# Changing a nanobody against a PqqD family protein

The target is a PqqD family protein from the Bacillus subtilis group.

Target sequence: MKVKVHKDVIVYEEDGEIILVNMIKNKFYTLDNFSSYIWTKFSEFNDIAKLIDFISGEYKVDKITVKKDIRDFIYDLARVGIVKVYE

Starting nanobody, numbered sequentially along the chain: QVQLQESGGGLVQAGGSLRLSCAASRSISEFLAMNWYRQPPGMQRELVATIFKSGGTLYADSVKGRFTISRDRARNTVYLQMNSLKPEDTGVYYCNALTRTPGLGVPLQYWGQGTQVTVSS

A model of the two together, with the target as the first chain:
């Protein structure tokens, strides 16, 4: 799975927290501290499988649980038009 | 309970200028962002300009170079300076303030009542 930020989304960061502006829909979204951390890892890990492995190792949580949580987050972002998902 | 009160709207000739004000009942430093929206006749409300808590700004392409959002924290007021006005800028202008919500969320929004701007040709 690969994830790309939609071209019409402005990403604004203040104090480590992420604000997302969908310029097409004129909608604002915010990410809490943990979701913001995961968001920053998208650019560091171009492949979501590698991100899952990293988070699983970092937090000592089984990969199945991490995979579910990361995929749920990504699909929520896609549902509101923030990212595109490539299977 | 945040109250937002817009003022400064009116009738103006094309090419003219207006300055909108939005007075907030609380410190504007508490908000994630403050926005101006407009609703042209028969159209949907659209984002015009944003000023973030840190002072960063965003503008709709249709107003870039003509409109300036600013603030005065001491007066708890956000402004929209509108220059080189065009008939297509006609609409009701709304002040809007955002606060953060947990998770991936839509911020809680506070809206003013709106102020009419009419630009005649």
């Amino acid at each position: 799975m690969k994830v790309k930020v939609h071209k019409d989304v402005i990403v604004y960061e203040e104090d480590g927290e992420i604000i997302l502006v969908n310029m097409i829909k004129n909608k604002f979204y915010t990410l809490d501290n943990f979701s913001s951390y995961i968001w920053t890892k998208f650019s560091e890990f171009n492949d979501i499988a590698k991100l899952i492995d990293f988070i699983s190792g970092e937090y000592k949580v089984d990969k199945i649980t991490v995979k579910k949580d990361i995929r749920d987050f990504i699909y929520d972002l896609a549902r509101v038009g923030i990212v595109k998902v490539y299977e | 309970q945040v109250q937002l009160q817009e003022s400064g709207g009116g009738l103006v000739q094309a090419g003219g200028s207006l300055r909108l004000s939005c007075a907030a009942s609380r410190s504007i430093s508490e908000f994630l962002a403050m926005n101006w929206y407009r609703q042209p006749p028969g159209m949907q409300r659209e984002l015009v300009a944003t000023i973030f808590k840190s002072g960063g700004t965003l503008y709709a392409d249709s107003v870039k170079g003509r409109f300036t959002i600013s603030r005065d924290r001491a007066r708890n007021t956000v402004y929209l300076q509108m220059n080189s006005l065009k008939p297509e800028d006609t609409g009701v202008y709304y002040c809007n303030a955002l606060t953060r919500t947990p998770g991936l969320g839509v911020p809680l929004q506070y809206w003013g009542q709106g102020t009419q701007v009419t630009v005649s040709s």

All structures and binding outcomes here are computed predictions, not laboratory measurements.

## p.Arg100Lys

Arg100, in the nanobody's CDR3 loop, lies against target Glu17 and forms a salt bridge with it. The thing to know about p.Arg100Lys is that it leaves the predicted interaction about the same. Lysine keeps both contacts, suggesting that either positive side chain can serve. The parent sequence, meaning the best design so far, keeps arginine.

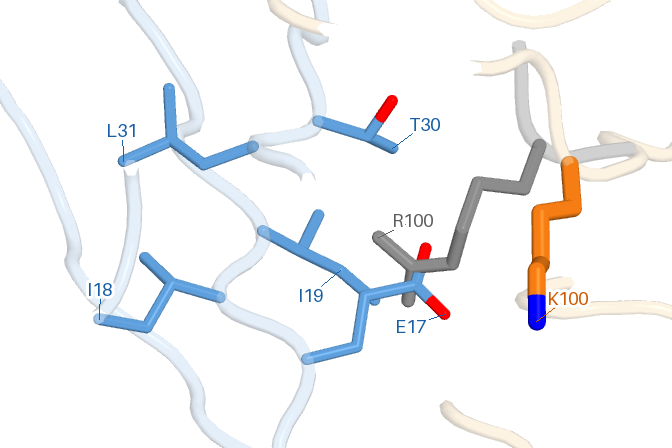
The p.Arg100Lys change, with the old side chain gray, the new one orange and target residues, including Glu17, Ile19 and Thr30, blue. Only one of the repeated predictions is pictured each time, with dashes for its possible hydrogen bonds; the description keeps to bonds found in a majority of the models.

## p.Phe52Leu + p.Gly105Val

Phe52 in CDR2 rests against target Tyr12 and Ile19, while Gly105 in CDR3 shares a backbone hydrogen bond with target Thr30. The predicted binding outcome for this pair, compared with the parent sequence, is a loss. The model finds no reliable pose. Leucine may fill the aromatic ring's space poorly, or branched valine may strain the backbone pairing. Neither is kept.

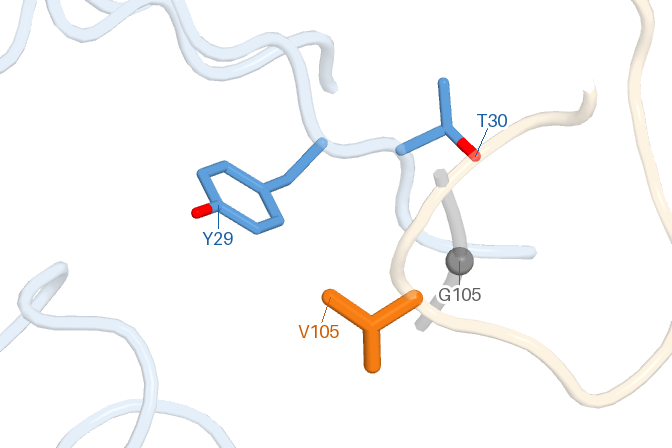
The p.Gly105Val change beside target Tyr29 and Thr30.

## p.Phe52Tyr

This mutant adds only a hydroxyl to the ring that meets target Tyr12 and Ile19. The prediction for p.Phe52Tyr: a worse binder. Its placement is uncertain, but a polar group may be hard to accommodate on this largely hydrophobic patch. Phenylalanine stays.

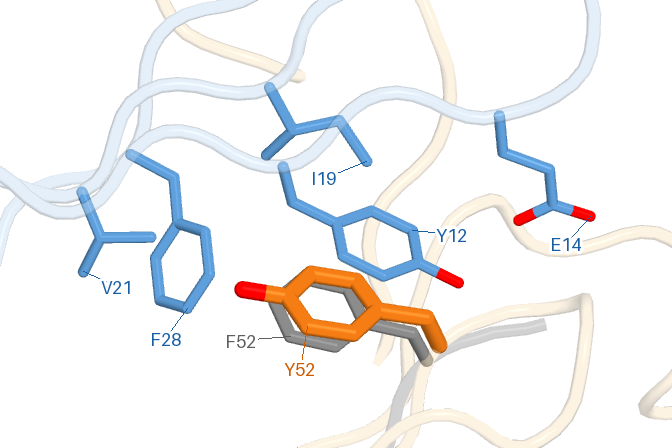
The p.Phe52Tyr change among target Tyr12, Glu14, Ile19, Val21 and Phe28.

## p.Thr50Ser

Thr50 in CDR2 sits against target Phe28. Carrying p.Thr50Ser, the modelled complex appears about as stable as that of the parent sequence. Serine, a methyl group smaller, only grazes the ring, and nanobody Lys53 loses its packing against target Glu14. Neither contact seems essential, and the parent sequence is unchanged.

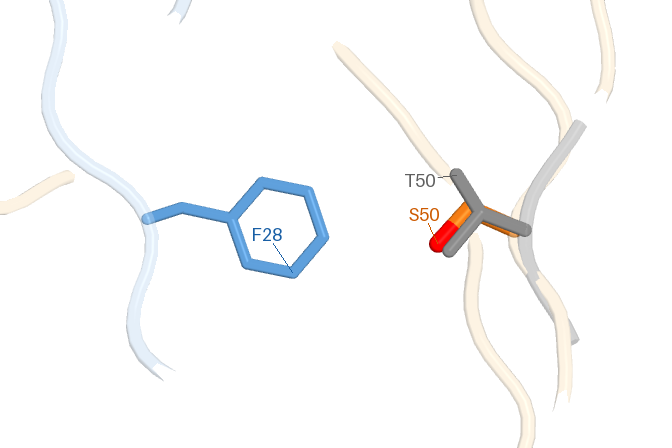
The p.Thr50Ser change next to target Phe28.

## p.Leu32Phe

Leu32 in CDR1 only just reaches target Ile19 and Thr30. By the model's reckoning, the p.Leu32Phe mutant is a stronger binder than the parent sequence. Phenylalanine settles against both residues, probably because its larger ring fills space that leucine leaves open. The change is carried forward.

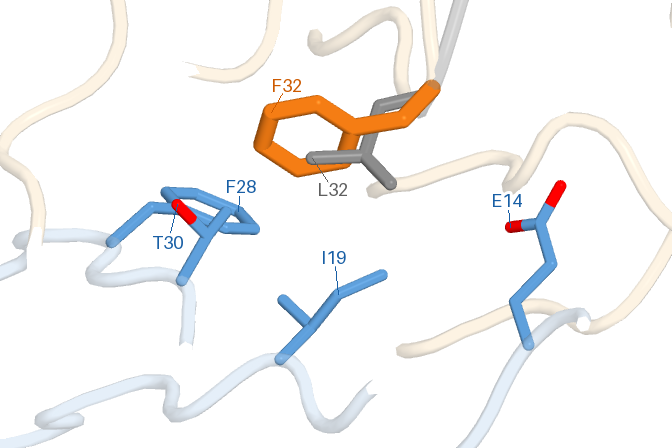
The p.Leu32Phe change with target Glu14, Ile19, Phe28 and Thr30.

## p.Thr50Tyr + p.Val106Met

Nanobody Thr50 contacts target Phe28, and Val106 in CDR3 contacts target Tyr29. As a result of these two changes, predicted affinity falls sharply. No dependable pose emerges. Tyrosine may be too bulky for position 50, although methionine could share the blame. Both are dropped.

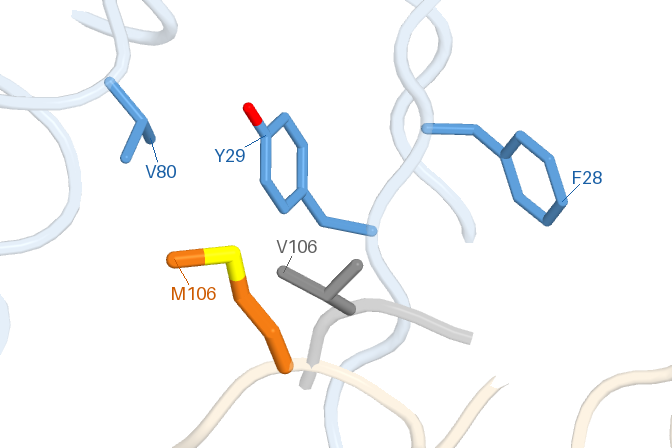
The p.Val106Met change near target Phe28, Tyr29 and Val80.

## p.Ser54Pro

Ser54 in CDR2 hydrogen-bonds to target Tyr12 and leans on target Glu14. The thing to know about p.Ser54Pro is that it greatly weakens the predicted interaction. The model cannot settle on a placement. Proline lacks both a hydroxyl and a backbone NH and restricts the backbone, so it plausibly costs hydrogen bonding and distorts the loop. Serine stays.

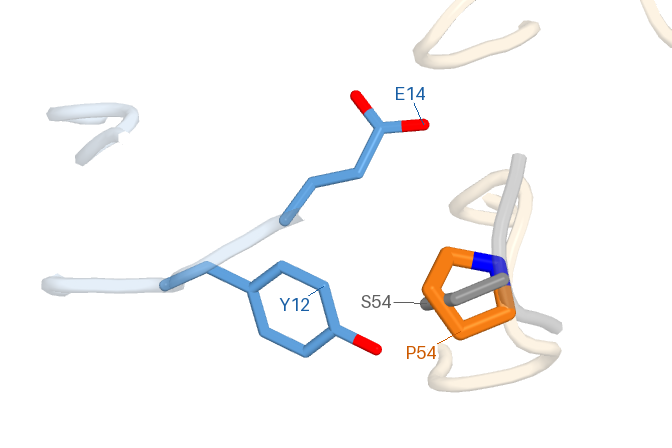
The p.Ser54Pro change beside target Tyr12 and Glu14.

## p.Gly56Arg + p.Leu98Phe

The backbone of Gly56 in CDR2 hydrogen-bonds to target Tyr12, and Leu98 in CDR3 presses on target Phe28. Against the parent sequence, the computed binding outcome is a large loss. With no trustworthy pose, the cause is open: CDR2 may need glycine's flexibility, or the new ring may crowd target Phe28. The pair is discarded.

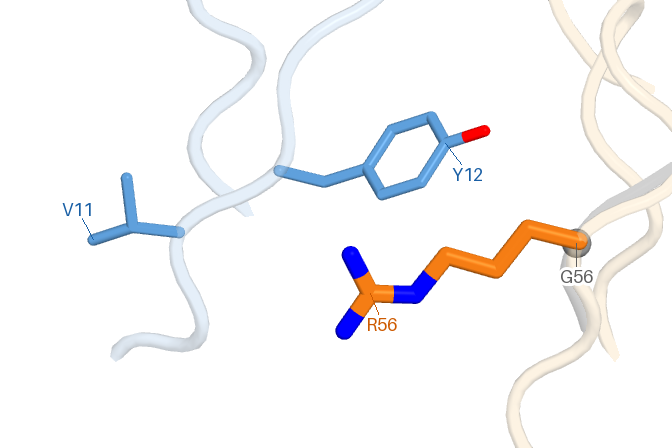
The p.Gly56Arg change near target Val11 and Tyr12.

## p.Phe32Val + p.Gly103Glu

Nanobody Phe32 covers target Ile19 and Thr30, while Gly103 in CDR3 hydrogen-bonds through its backbone to target Asp32. The prediction for this pair: a worse binder.

Val32 merely brushes target Glu14 and Ile19, and Glu103 finds no lasting partner. Nanobody Leu104 also trades target Asp76 for Phe73. The loss fits the earlier benefit of a large side chain at position 32, though the vanished backbone bonds may matter too. The parent sequence stands.

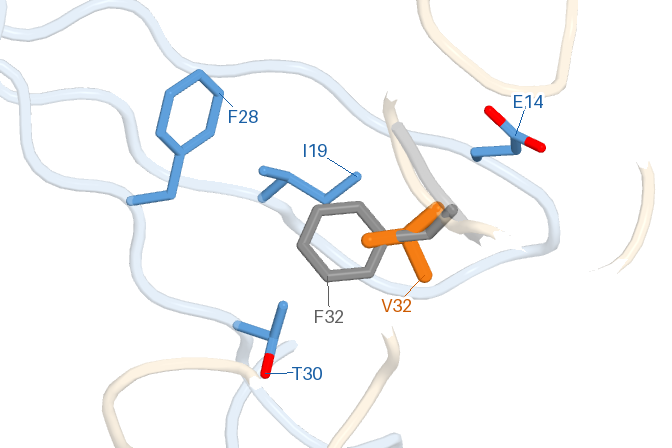
The p.Phe32Val change with target Glu14, Ile19, Phe28 and Thr30.

## p.Thr101Leu

Thr101 in CDR3 makes only glancing contact with target Thr30. Carrying p.Thr101Leu, the modelled complex appears less stable than that of the parent sequence. There is no clear pose, and so faint a contact does not explain the loss. Threonine, which may help shape the loop, is retained.

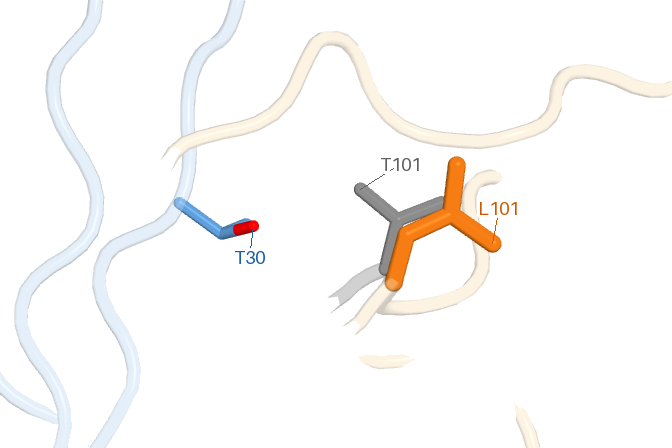
The p.Thr101Leu change next to target Thr30.

## p.Thr50Asp + p.Gly105Arg

Nanobody Thr50 touches target Phe28, and nanobody Gly105 offers only its backbone bond to target Thr30. By the model's reckoning, this mutant binds more strongly than the parent sequence.

Asp50 still meets target Phe28. Arg105 keeps the backbone bond, lies along target Leu31 and Phe73, hydrogen-bonds to target Ser35 and forms a salt bridge with target Asp76. In exchange, nanobody Gly103 releases target Asp32, and nanobody Leu104 leaves target Leu31. Arginine's long stem and charged tip seem well suited to a hydrophobic patch beside an acid, but neither change is tested alone. Both are carried forward.

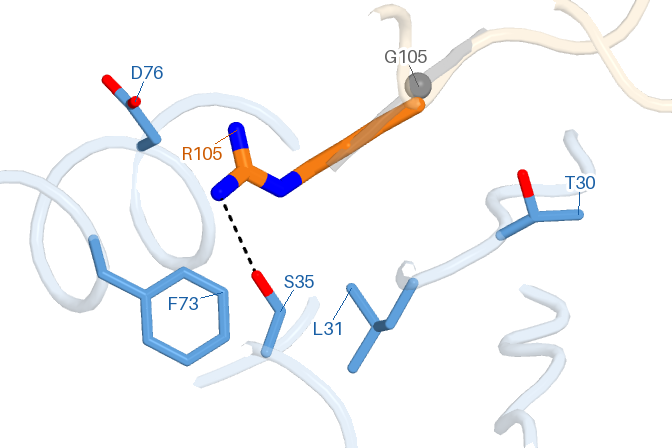
The p.Gly105Arg change among target Thr30, Leu31, Ser35, Phe73 and Asp76.

## p.Leu104Ala

Leu104 in CDR3 now only skims target Thr30. As a result of p.Leu104Ala, predicted affinity increases. Alanine makes the same faint contact, so the interface offers no explanation. Perhaps the loop benefits from shedding a hydrophobic side chain with little left to do. Alanine joins the parent sequence.

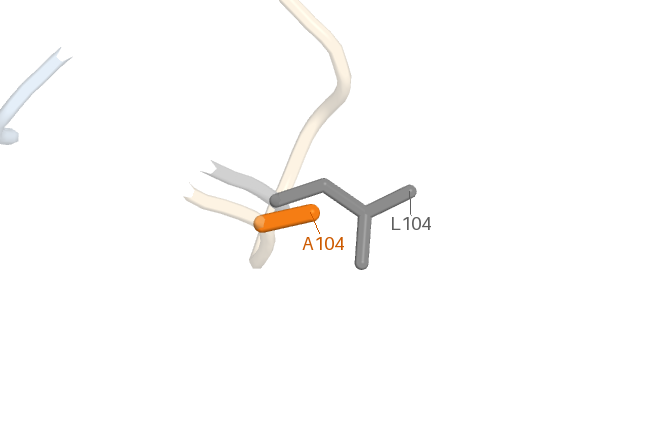
The p.Leu104Ala change, with no target residue close enough to draw.

## p.Lys53Ser + p.Arg100Asn

Lys53 in CDR2 hardly reaches target Glu14, whereas nanobody Arg100 rests on target Glu17 and Thr30 and forms a salt bridge with the former. The thing to know about this pair is that it severely weakens the predicted interaction. No convincing pose remains. Removing positive charges near the target's glutamates is a likely cause, consistent with lysine being tolerated at position 100, but the changes cannot be separated. Neither is kept.

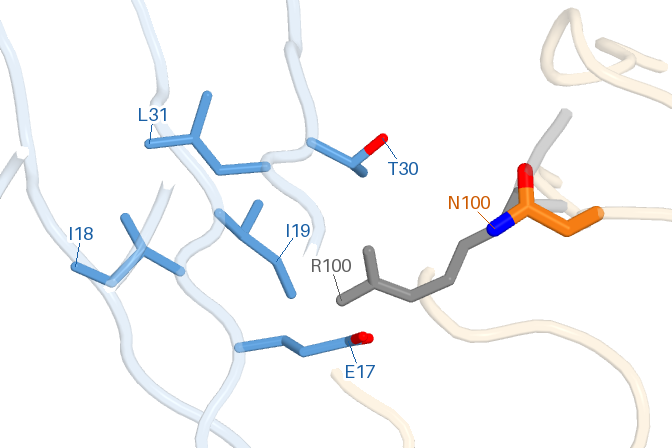
The p.Arg100Asn change, laid onto the earlier design's pose, near target Glu17, Ile19 and Thr30.

## p.Thr99Arg + p.Val106Glu

In CDR3, Thr99 has no persistent contact with the target, and Val106 sits against target Tyr29. The predicted binding outcome, relative to the parent sequence, is a gain. Arg99 also lacks a steady partner, and Glu106 stays on target Tyr29. Elsewhere, nanobody Ser54 gains a hydrogen bond to target Glu14. That may help, but contacts at the changed positions do not account for the result. Both changes are carried forward.

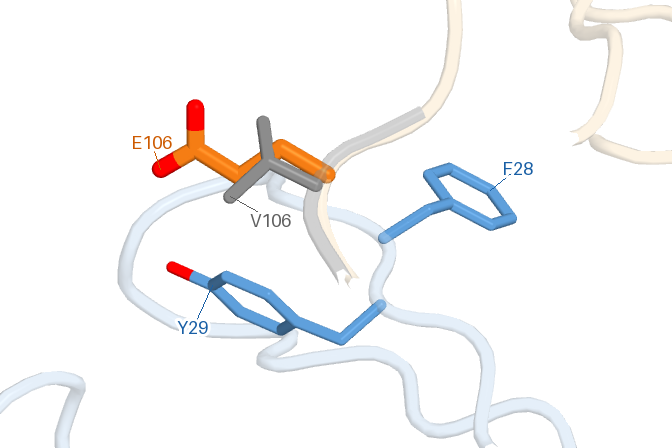
The p.Val106Glu change beside target Phe28 and Tyr29.

## p.Gly55Ser

Gly55 in CDR2 lightly touches target Tyr12. The prediction for p.Gly55Ser: essentially no change in binding. Serine makes no steady contact, suggesting that a small side chain fits here but adds nothing. The parent sequence keeps glycine.

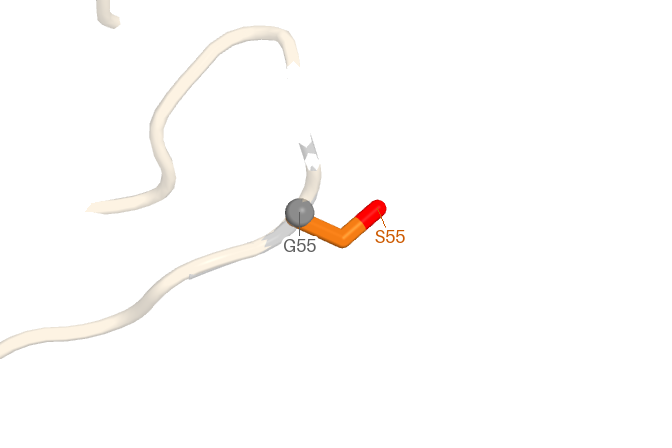
The p.Gly55Ser change, with no target residue near enough to show.

## p.Phe52Tyr + p.Gly55Arg

Nanobody Phe52 now nestles against target Tyr12, Ile19 and Phe28, while nanobody Gly55 grazes target Tyr12. Carrying both changes, the modelled complex appears far less stable than that of the parent sequence.

The pose shifts. Tyr52 keeps target Tyr12 but exchanges its other packing for hydrogen bonds to target Glu14 and the backbone of target Glu13. Nanobody Phe32 leaves target Thr30 and picks up target Tyr12 and Glu14, while nanobody Asn35 and Tyr37 lose target Phe28 and Asn26, respectively. The hydroxyl may find polar partners at the expense of the wider fit, in keeping with the loss from p.Phe52Tyr alone, though Arg55 could contribute. Both are dropped.

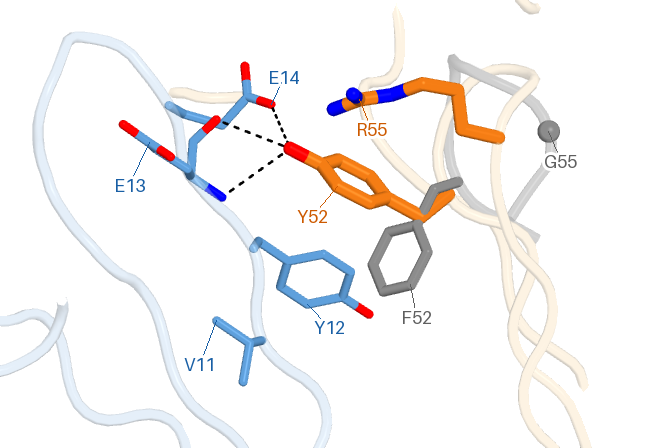
The p.Phe52Tyr + p.Gly55Arg changes, with the old binder laid onto the new pose, near target Val11, Tyr12, Glu13 and Glu14.

## The resulting design

The best design carries p.Leu32Phe + p.Thr50Asp + p.Thr99Arg + p.Leu104Ala + p.Gly105Arg + p.Val106Glu. It is predicted to bind far better than the starting nanobody, with a confidently modelled interface.

Final sequence: QVQLQESGGGLVQAGGSLRLSCAASRSISEFFAMNWYRQPPGMQRELVADIFKSGGTLYADSVKGRFTISRDRARNTVYLQMNSLKPEDTGVYYCNALRRTPGAREPLQYWGQGTQVTVSS

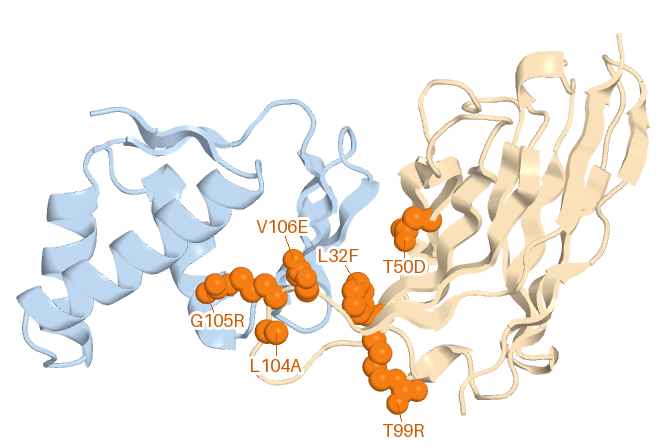
The final complex, with the target pale blue, the nanobody pale orange and side chains that differ from the start as orange spheres.

## What this target wants from a binder

The predictions favor close packing on the target's strands. Nanobody Phe32 and Phe52 meet at target Ile19, while nanobody Asn35, Leu47, Asp50, Phe52, Leu98 and Pro107 surround target Phe28. Phenylalanine fares best among the residues tried at 32 and 52, and small polar or acidic side chains fit at 50.

Around that core, the favored design has a positive charge at 100 for target Glu17, with Ser54 and Gly56 hydrogen-bonding to target Tyr12. Its Arg105 links the backbone of target Thr30 to the helix bearing target Phe73 and Asp76, although that change succeeds only as part of a pair. In this setting, alanine is preferred to leucine at 104.

The predictions argue against tyrosine at nanobody position 52, proline at 54 and leucine at 101. Paired changes also suggest, less firmly, avoiding aromatic bulk at 50 or 98, a smaller side chain at 32 and a neutral one at 100.